# Side-chain preferences of a minibinder against a dual OB-containing domain-containing protein

The target is a bacterial dual OB-containing domain-containing protein.

Target sequence: MDIIVTDLTRFSINDKVCIAGIDVKLKQCIRPLPYIEKATCRKLKILPGAILEGKFSKPKSIDKPHTEDMNYDGLSFKGPCTSEEFESVLKASMYPSINKGFDCKVPAGMKLIPPDDPPSRSIITLKLNPSQIQIVQSSYNPKSLRLNIKDNDGRKYEYLSITDIGFYNLAVSKQKDPNYTDELNRYILSQKEVYLRIGLGRRYKNPNDGRDGFWIQINGIYTFPEFMTEVRTY

Starting binder sequence: LKDEYTYEETVFNPELLKPGRYNDSVIASYVLVLALEDKEELKKEGKKIFKRSEIRKKVEEALDRVLEAYYRKK

Predicted starting complex, target first:
């Protein structure tokens, strides 16, 4: 089974990465488990657009909303996909809005889903106009980039965490340049199309305010016709 | 285009690094990864001077590897 990698996300507390992709035949989202080390990801040349071959099987237990979880036996890089192939799998996984994509279970004014009635999926694709998003720095951690979204249904989401490892690495490398987020937003505005890979994290209770559930995160930001190559390198 | 570049100048000059014979943006990202395969060493040598011809040769060789390995059987 071949998947095209559409999500390459980091964890804040370890050297592992989360990979998710879309099966080229069935157009279904697959999140391989266990997570791999960042160093192994580099050795295998795994970036967004990678074609990976593996044998995938259902895990012993699967809990909503993370129904895309799959065990794998063998995982090998088969080369990059084309831009046409990449956009095709993004389009095949699109939903019209965040709320529709998560079964209308995002409460009004919130950016998390409470744990008592989870949706049937944890990763979606959203297509937006470039003017509907803005990258901002986190006020808590200057190396953490956030995303403001005006969704297609008119809902606004502010300060969503960008978990894409490429954006983290860019923020680390550019932290001394006060203008880099403005340059990045100008680059996005110069593009014709934007696709977001939007995910729900594992259940998390914020220790400061007690909010508990599956938090909305941005697993990937992809533009066309240009692929933002500066973000797509190690 | 200049005859010589520092590492920093190559990173922010996509026309210097883009393969001349192939224009797919996803494939171009992978060609850049292969052409600059030791980014940590290149970062340590940030003042090292790179000739344009050497950079272009590495980019074209990386493109040939991608096309030969993954696309030659069209």
């Amino acid at each position: 089974m071949d998947i095209i990698v559409t999500d390459l996300t980091r964890f804040s507390i370890n050297d592992k990465v989360c990979i998710a992709g879309i099966d080229v035949k069935l157009k279904q989202c697959i999140r391989p488990l266990p997570y791999i080390e960042k160093a192994t990801c580099r050795k295998l040349k795994i970036l967004p657009g990678a074609i990976l071959e593996g044998k995938f099987s259902k895990p012993k237990s699967i809990d909503k909303p993370h129904t895309e979880d799959m065990n794998y036996d063998g995982l090998s890089f088969k080369g990059p996909c084309t831009s046409e192939e990449f956009e095709s799998v993004l389009k095949a996984s699109m939903y019209p809005s965040i709320n529709k994509g998560f079964d209308c279970k995002v409460p009004a004014g919130m950016k998390l889903i409470p744990p008592d009635d989870p949706p049937s999926r944890s990763i979606i694709t959203l297509k937006l106009n470039p003017s509907q998003i803005q990258i901002v720095q986190s006020s808590y951690n200057p190396k953490s980039l956030r995303l403001n979204i005006k969704d297609n249904d008119g809902r606004k989401y502010e300060y969503l965490s960008i978990t894409d490892i490429g954006f983290y690495n860019l923020a680390v490398s550019k932290q001394k340049d006060p203008n880099y987020t403005d340059e990045l937003n100008r680059y996005i505005l110069s593009q014709k199309e934007v696709y977001l890979r939007i995910g729900l994290g594992r259940r998390y209770k914020n220790p400061n305010d007690g909010r508990d559930g599956f938090w909305i995160q941005i697993n990937g930001i992809y533009t066309f016709p240009e692929f933002m190559t500066e973000v797509r390198t190690y | 285009l200049k005859d010589e570049y520092t590492y920093e100048e190559t990173v922010f000059n996509p026309e210097l690094l883009k393969p001349g014979r192939y224009n797919d943006s996803v494939i171009a990202s992978y060609v850049l990864v292969l052409a600059l395969e030791d980014k940590e060493e290149l970062k340590k040598e940030g003042k090292k001077i790179f000739k344009r011809s050497e950079i272009r040769k590495k980019v074209e060789e990386a493109l040939d590897r991608v096309l030969e390995a993954y696309y030659r059987k069209k």

Every structure described here, and every gain, loss or tie in binding, is a computational estimate rather than a measurement.

## Helix 2 and its flanking contacts

In round 1, the L32R/K73Y variant is predicted to bind more strongly than the starting binder and becomes the parent sequence. Binder L32 rests against target T229, whereas R32 only grazes T229, E230, R232 and T233. Binder K73 has no stable partner, but Y73 lies against target I51 and K78, and neighbouring binder K74 gains a salt bridge to target E85. The added aromatic packing is a plausible cause, although neither mutation is tested alone.

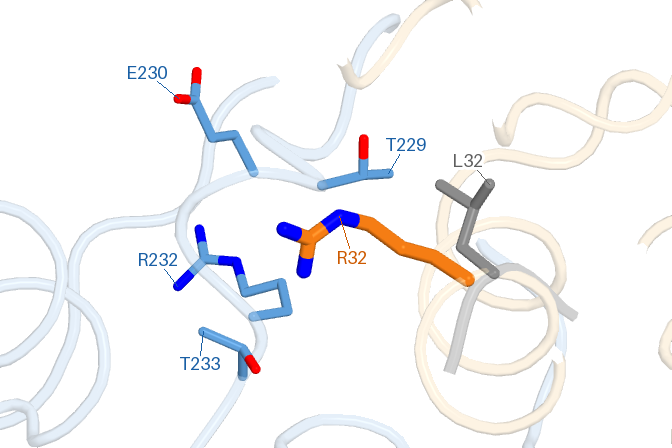
L32R beside target T229, E230, R232 and T233, with the old side chain in gray, the new one in orange and target residues in blue. Each close-up shows one of several predicted models, with close polar atoms joined by dashes; only those that persist from model to model count as bonds in the text.

Round 2 pairs Y30W with Y70I and is predicted to fall far short of the parent sequence. Binder Y30 fits among target K45, L47, A50, F77 and P80, hydrogen bonding to the backbone of the first three, while binder Y70 touches target T82. The variant cannot be placed reliably, so crowding by the larger indole is only a conjecture.

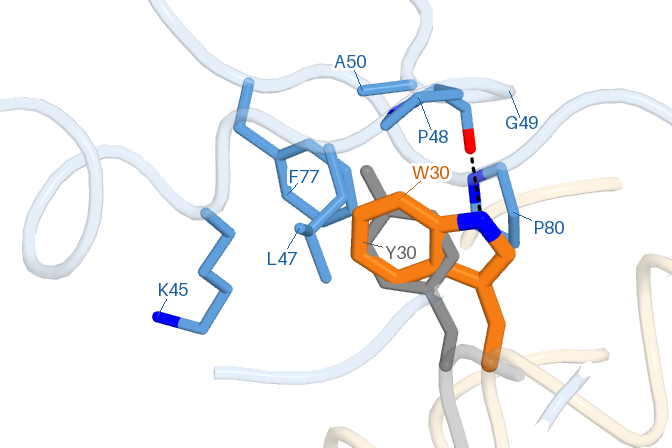
Y30W among target K45, L47, A50, F77 and P80.

Once V26F and Y30K are introduced in round 3, computed affinity is far lower. Binder V26 normally nestles against target C81, T82, S83, F86 and F227. No dependable binding mode emerges for the variant. Phenylalanine may be too bulky here, and lysine may replace the ring at position 30 poorly.

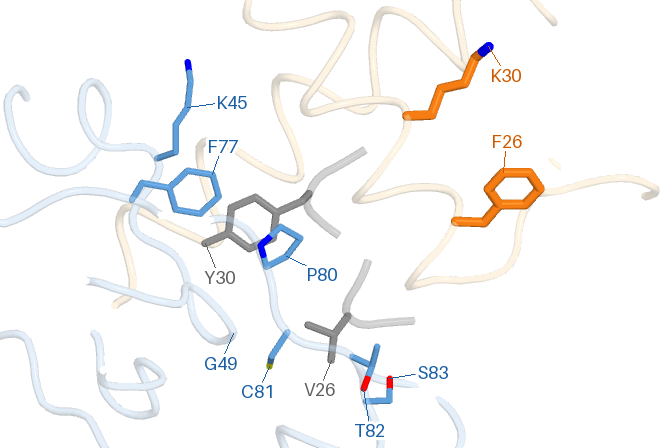
Y30K and V26F, overlaid on the earlier pose, near target K45, F77, P80, C81 and S83.

With I27M and L34M in round 4, predicted binding suffers. Binder M27 contacts target P80 more fully than I27 does, but binder position 34 trades packing on target K45 for a glancing contact with F77. Binder Y30 also loses its packing on K45, and the bonds from binder S25 to target P225 and from binder K74 to target E85 disappear. These losses may outweigh the local gain.

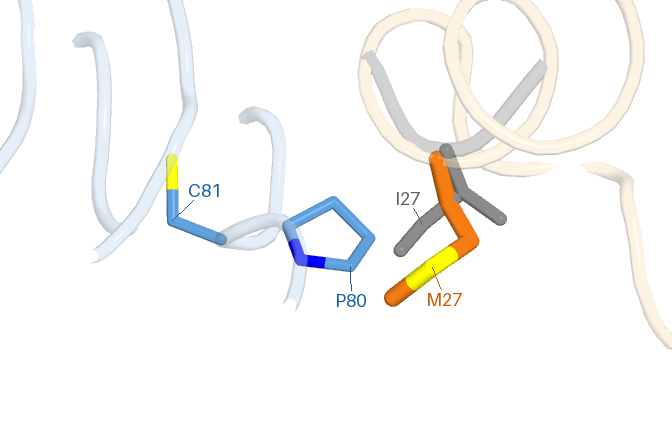
I27M beside target P80 and C81.

The S29Y/Y30V variant of round 5 is expected to bind much less strongly. In the parent sequence, the small binder S29 sits against target F227, T229 and R232. Tyrosine could crowd that site, while valine would fill less of the space occupied by binder Y30. Without a trustworthy model of the complex, both explanations remain tentative.

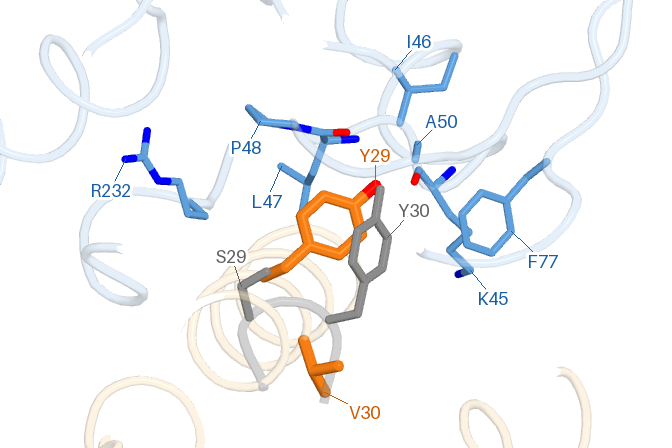
Y30V and S29Y, overlaid on the earlier pose, near target K45, L47, A50, F77 and R232.

## The binder's loops

Round 6 combines D24Q and Y73T, which are predicted to underperform the parent sequence by a wide margin. Binder D24 hydrogen bonds to both the backbone and the side chain of target S83, an arrangement that suits a short carboxylate. The longer, neutral glutamine may not reproduce it, and threonine lacks the ring that binder Y73 sets against target I51 and K78. The variant's placement is too uncertain to check either idea.

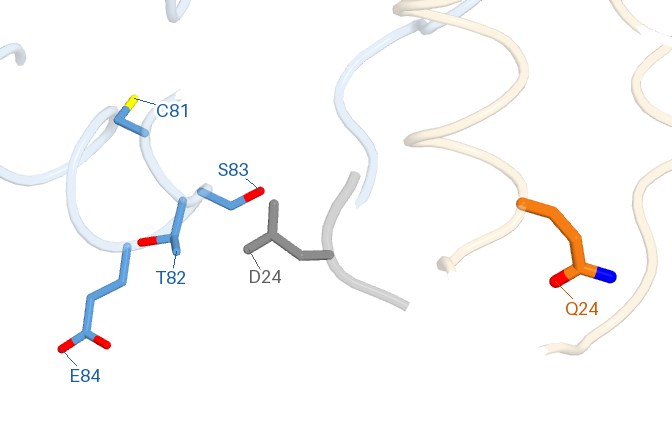
D24Q, overlaid on the earlier pose, with target C81, T82, S83 and E84.

With P14E and Y22F in place in round 7, modelled affinity is lower. Binder P14 brushes target T229 and E230, and binder Y22 brushes target T82, but neither replacement keeps a steady contact. Binder V26, S29 and Y30 each lose some packing, despite gains at A69 and Y73, which suggests an indirect effect on how helix 2 sits.

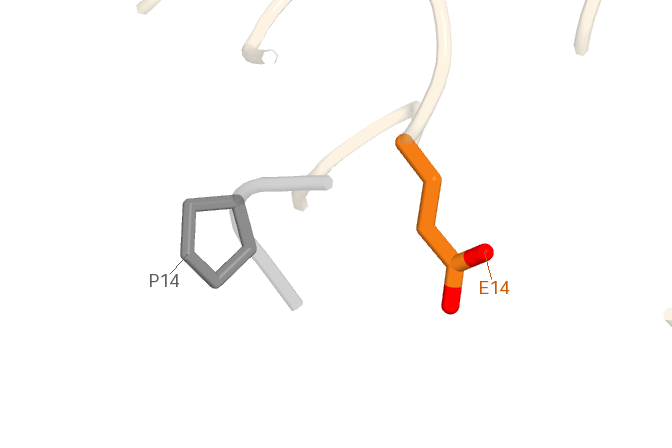
P14E, with the old binder overlaid on the new pose and no target residue close enough to draw.

## The binding face of helix 2

In round 8, Y30F and L34W improve predicted binding, and both enter the parent sequence. Binder F30 gives up the tyrosine's hydrogen bonds but keeps a ring against target L47, G49, A50, F77 and P80. Binder W34 retains the leucine's contact with target K45, reaches F77 and hydrogen bonds to Y234. The hydroxyl at position 30 thus appears dispensable in this pairing. Broader aromatic packing may explain the gain, which cannot be assigned to either mutation alone.

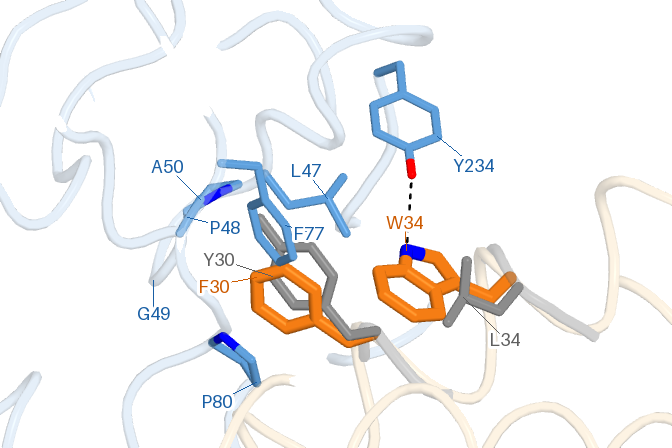
Y30F and L34W with target L47, G49, A50, F77, P80 and Y234.

The R32A/V66S variant of round 9 is predicted to bind far more weakly. Binder R32 by now packs against target T229 and E230 and hydrogen bonds to the T229 backbone, all of which alanine forfeits. Binder position 66 still skims target P80 but becomes polar, and binder E37 loses its contacts with target R42 and Y234. Either mutation could contribute to the decline.

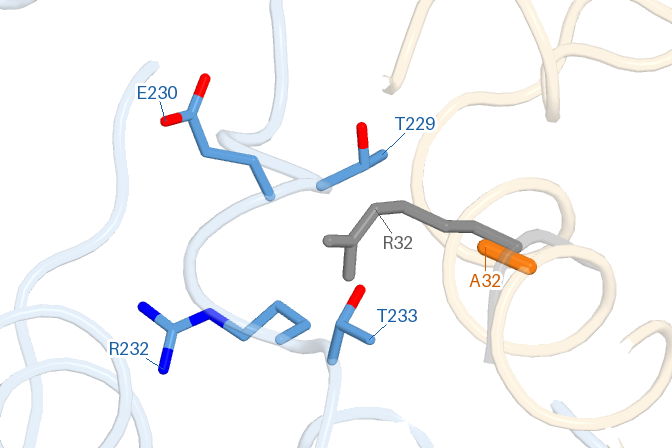
R32A beside target T229, E230, R232 and T233.

Round 10 tests E40Y, which roughly matches the parent sequence in predicted binding and is not retained. Binder E40 forms a salt bridge with target R42, whereas tyrosine finds no lasting partner. That charge pair therefore seems to contribute little.

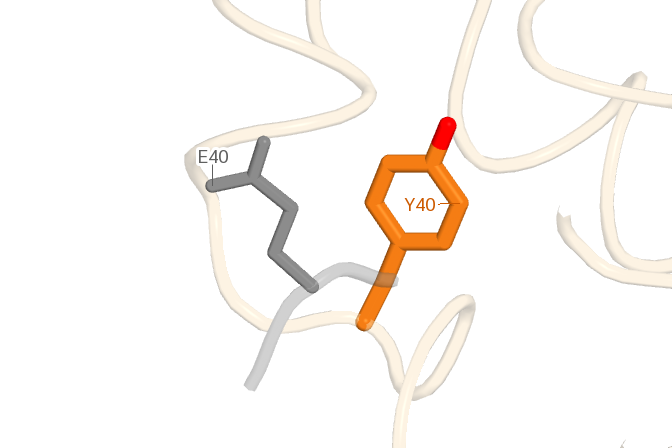
E40Y, with no target residue near enough to be shown.

Once round 11 introduces S25L and A69D, expected affinity is much lower. Binder S25 hydrogen bonds to target S83 and the backbone of P225. Leucine lies against target P225, E226 and F227 without those bonds, and the backbone bond from binder V26 to target S83 also goes. Losing this polar network is a likely cost, although binder D69 also brings a charge near target F77 and G79.

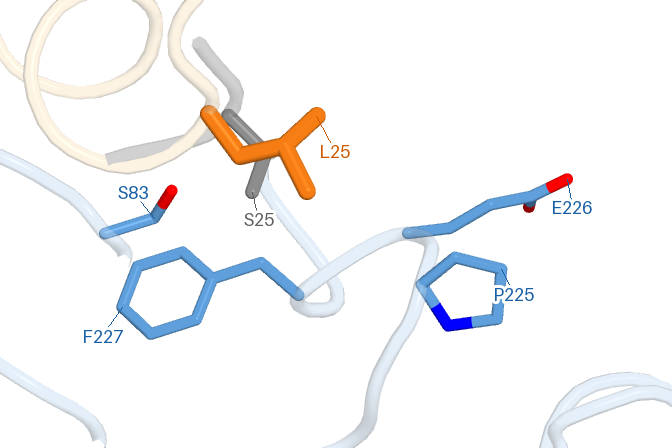
S25L with target S83, P225, E226 and F227.

## Helix 1 and the ends of helix 2

With F12N in round 12, computed binding improves, and the mutation is carried forward. Binder F12 leans on target K174, whereas asparagine hydrogen bonds to it, and binder S25 gains a bond to the backbone of target F227. A small polar group may suit the surroundings of this lysine better than a hydrophobic ring.

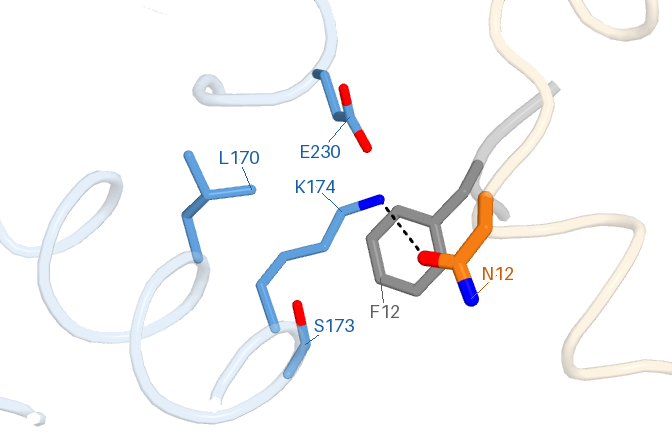
F12N near target L170, S173, K174 and E230.

The V26Y/Y73E variant of round 13 is modelled as binding far less strongly. Binder Y26 reaches target F86 and F224 but loses the valine's contacts with C81 and T82 and its backbone bond to S83. Binder E73 keeps none of the tyrosine's contacts with target D2, I51 and K78, and may be repelled by D2. As in round 3, a ring at position 26 accompanies a large loss, though again with a second mutation present.

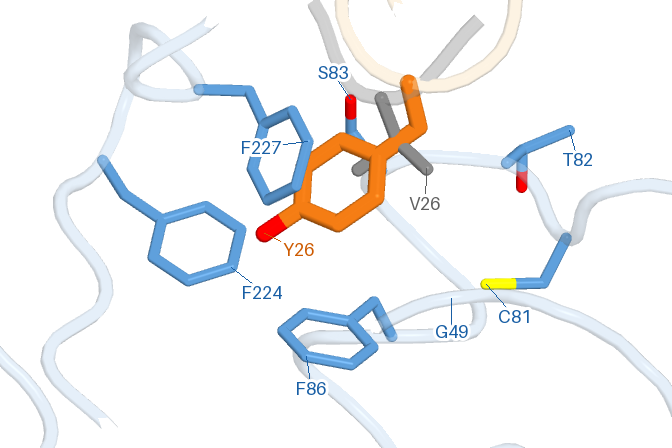
V26Y among target C81, T82, S83, F86, F224 and F227.

In round 14, E37D stands about level with the parent sequence in predicted binding and is not kept. Binder E37 hydrogen bonds to target Y234, while the shorter aspartate forms a salt bridge with target R42. One polar interaction apparently compensates for the other.

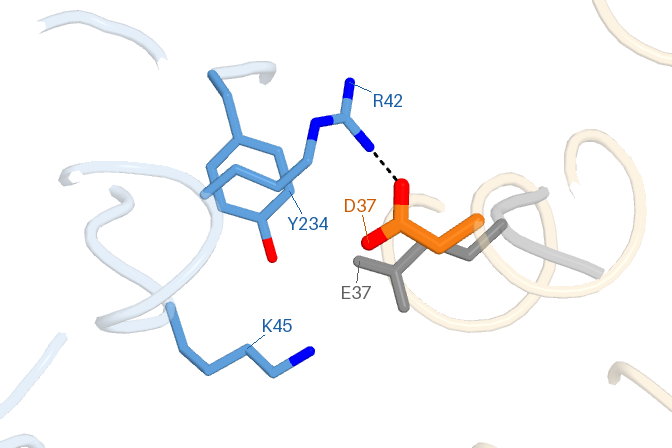
E37D with target R42, K45 and Y234.

Once K39L is introduced in round 15, predicted affinity is higher, and the variant becomes the parent sequence. Neither side chain at this position in binder helix 2 steadily touches the target, so the contacts do not explain the gain.

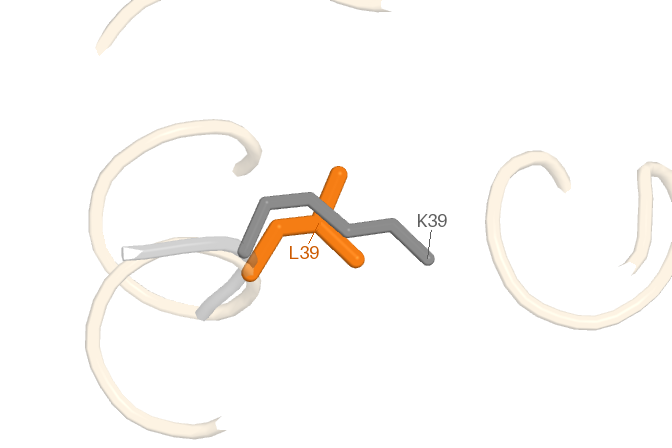
K39L, with no target residue within drawing distance.

## The interface as a whole

The best design carries F12N, Y30F, L32R, L34W, K39L and K73Y. Its interface is modelled with confidence, and its predicted binding is far better than that of the starting binder.

Best binder sequence: LKDEYTYEETVNNPELLKPGRYNDSVIASFVRVWALEDLEELKKEGKKIFKRSEIRKKVEEALDRVLEAYYRYK

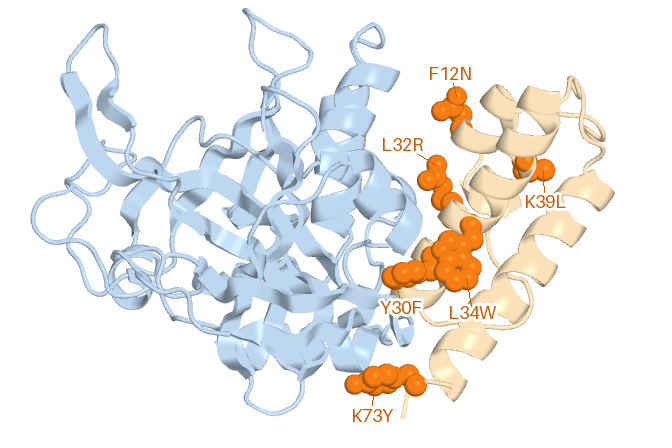
The final complex, with the target in pale blue, the binder in pale orange and side chains that differ from the start as orange spheres.

The predictions favor an interface built on binder helix 2. At its beginning, short polar side chains at D24 and S25 hydrogen bond to target S83, and a compact V26 fits against target C81, T82 and F227. Further along, the preferred binder residues are a small S29, a phenyl ring at position 30 against target L47, F77 and P80, and W34 against target K45 and F77.

Around this core, the models favor binder R32 beside target E230, Y73 against target D2, I51 and K78, and either acidic residue at binder position 37 near target R42. Binder N12 and L39 each improve predicted binding as single mutations, although neither holds a steady target contact in the final model.

The changes to avoid are inferred from paired mutations and are therefore less certain. They include bulky residues at binder positions 25, 26 and 29, glutamine at 24, tryptophan, lysine or valine at 30, and removal of R32 or the ring at 73.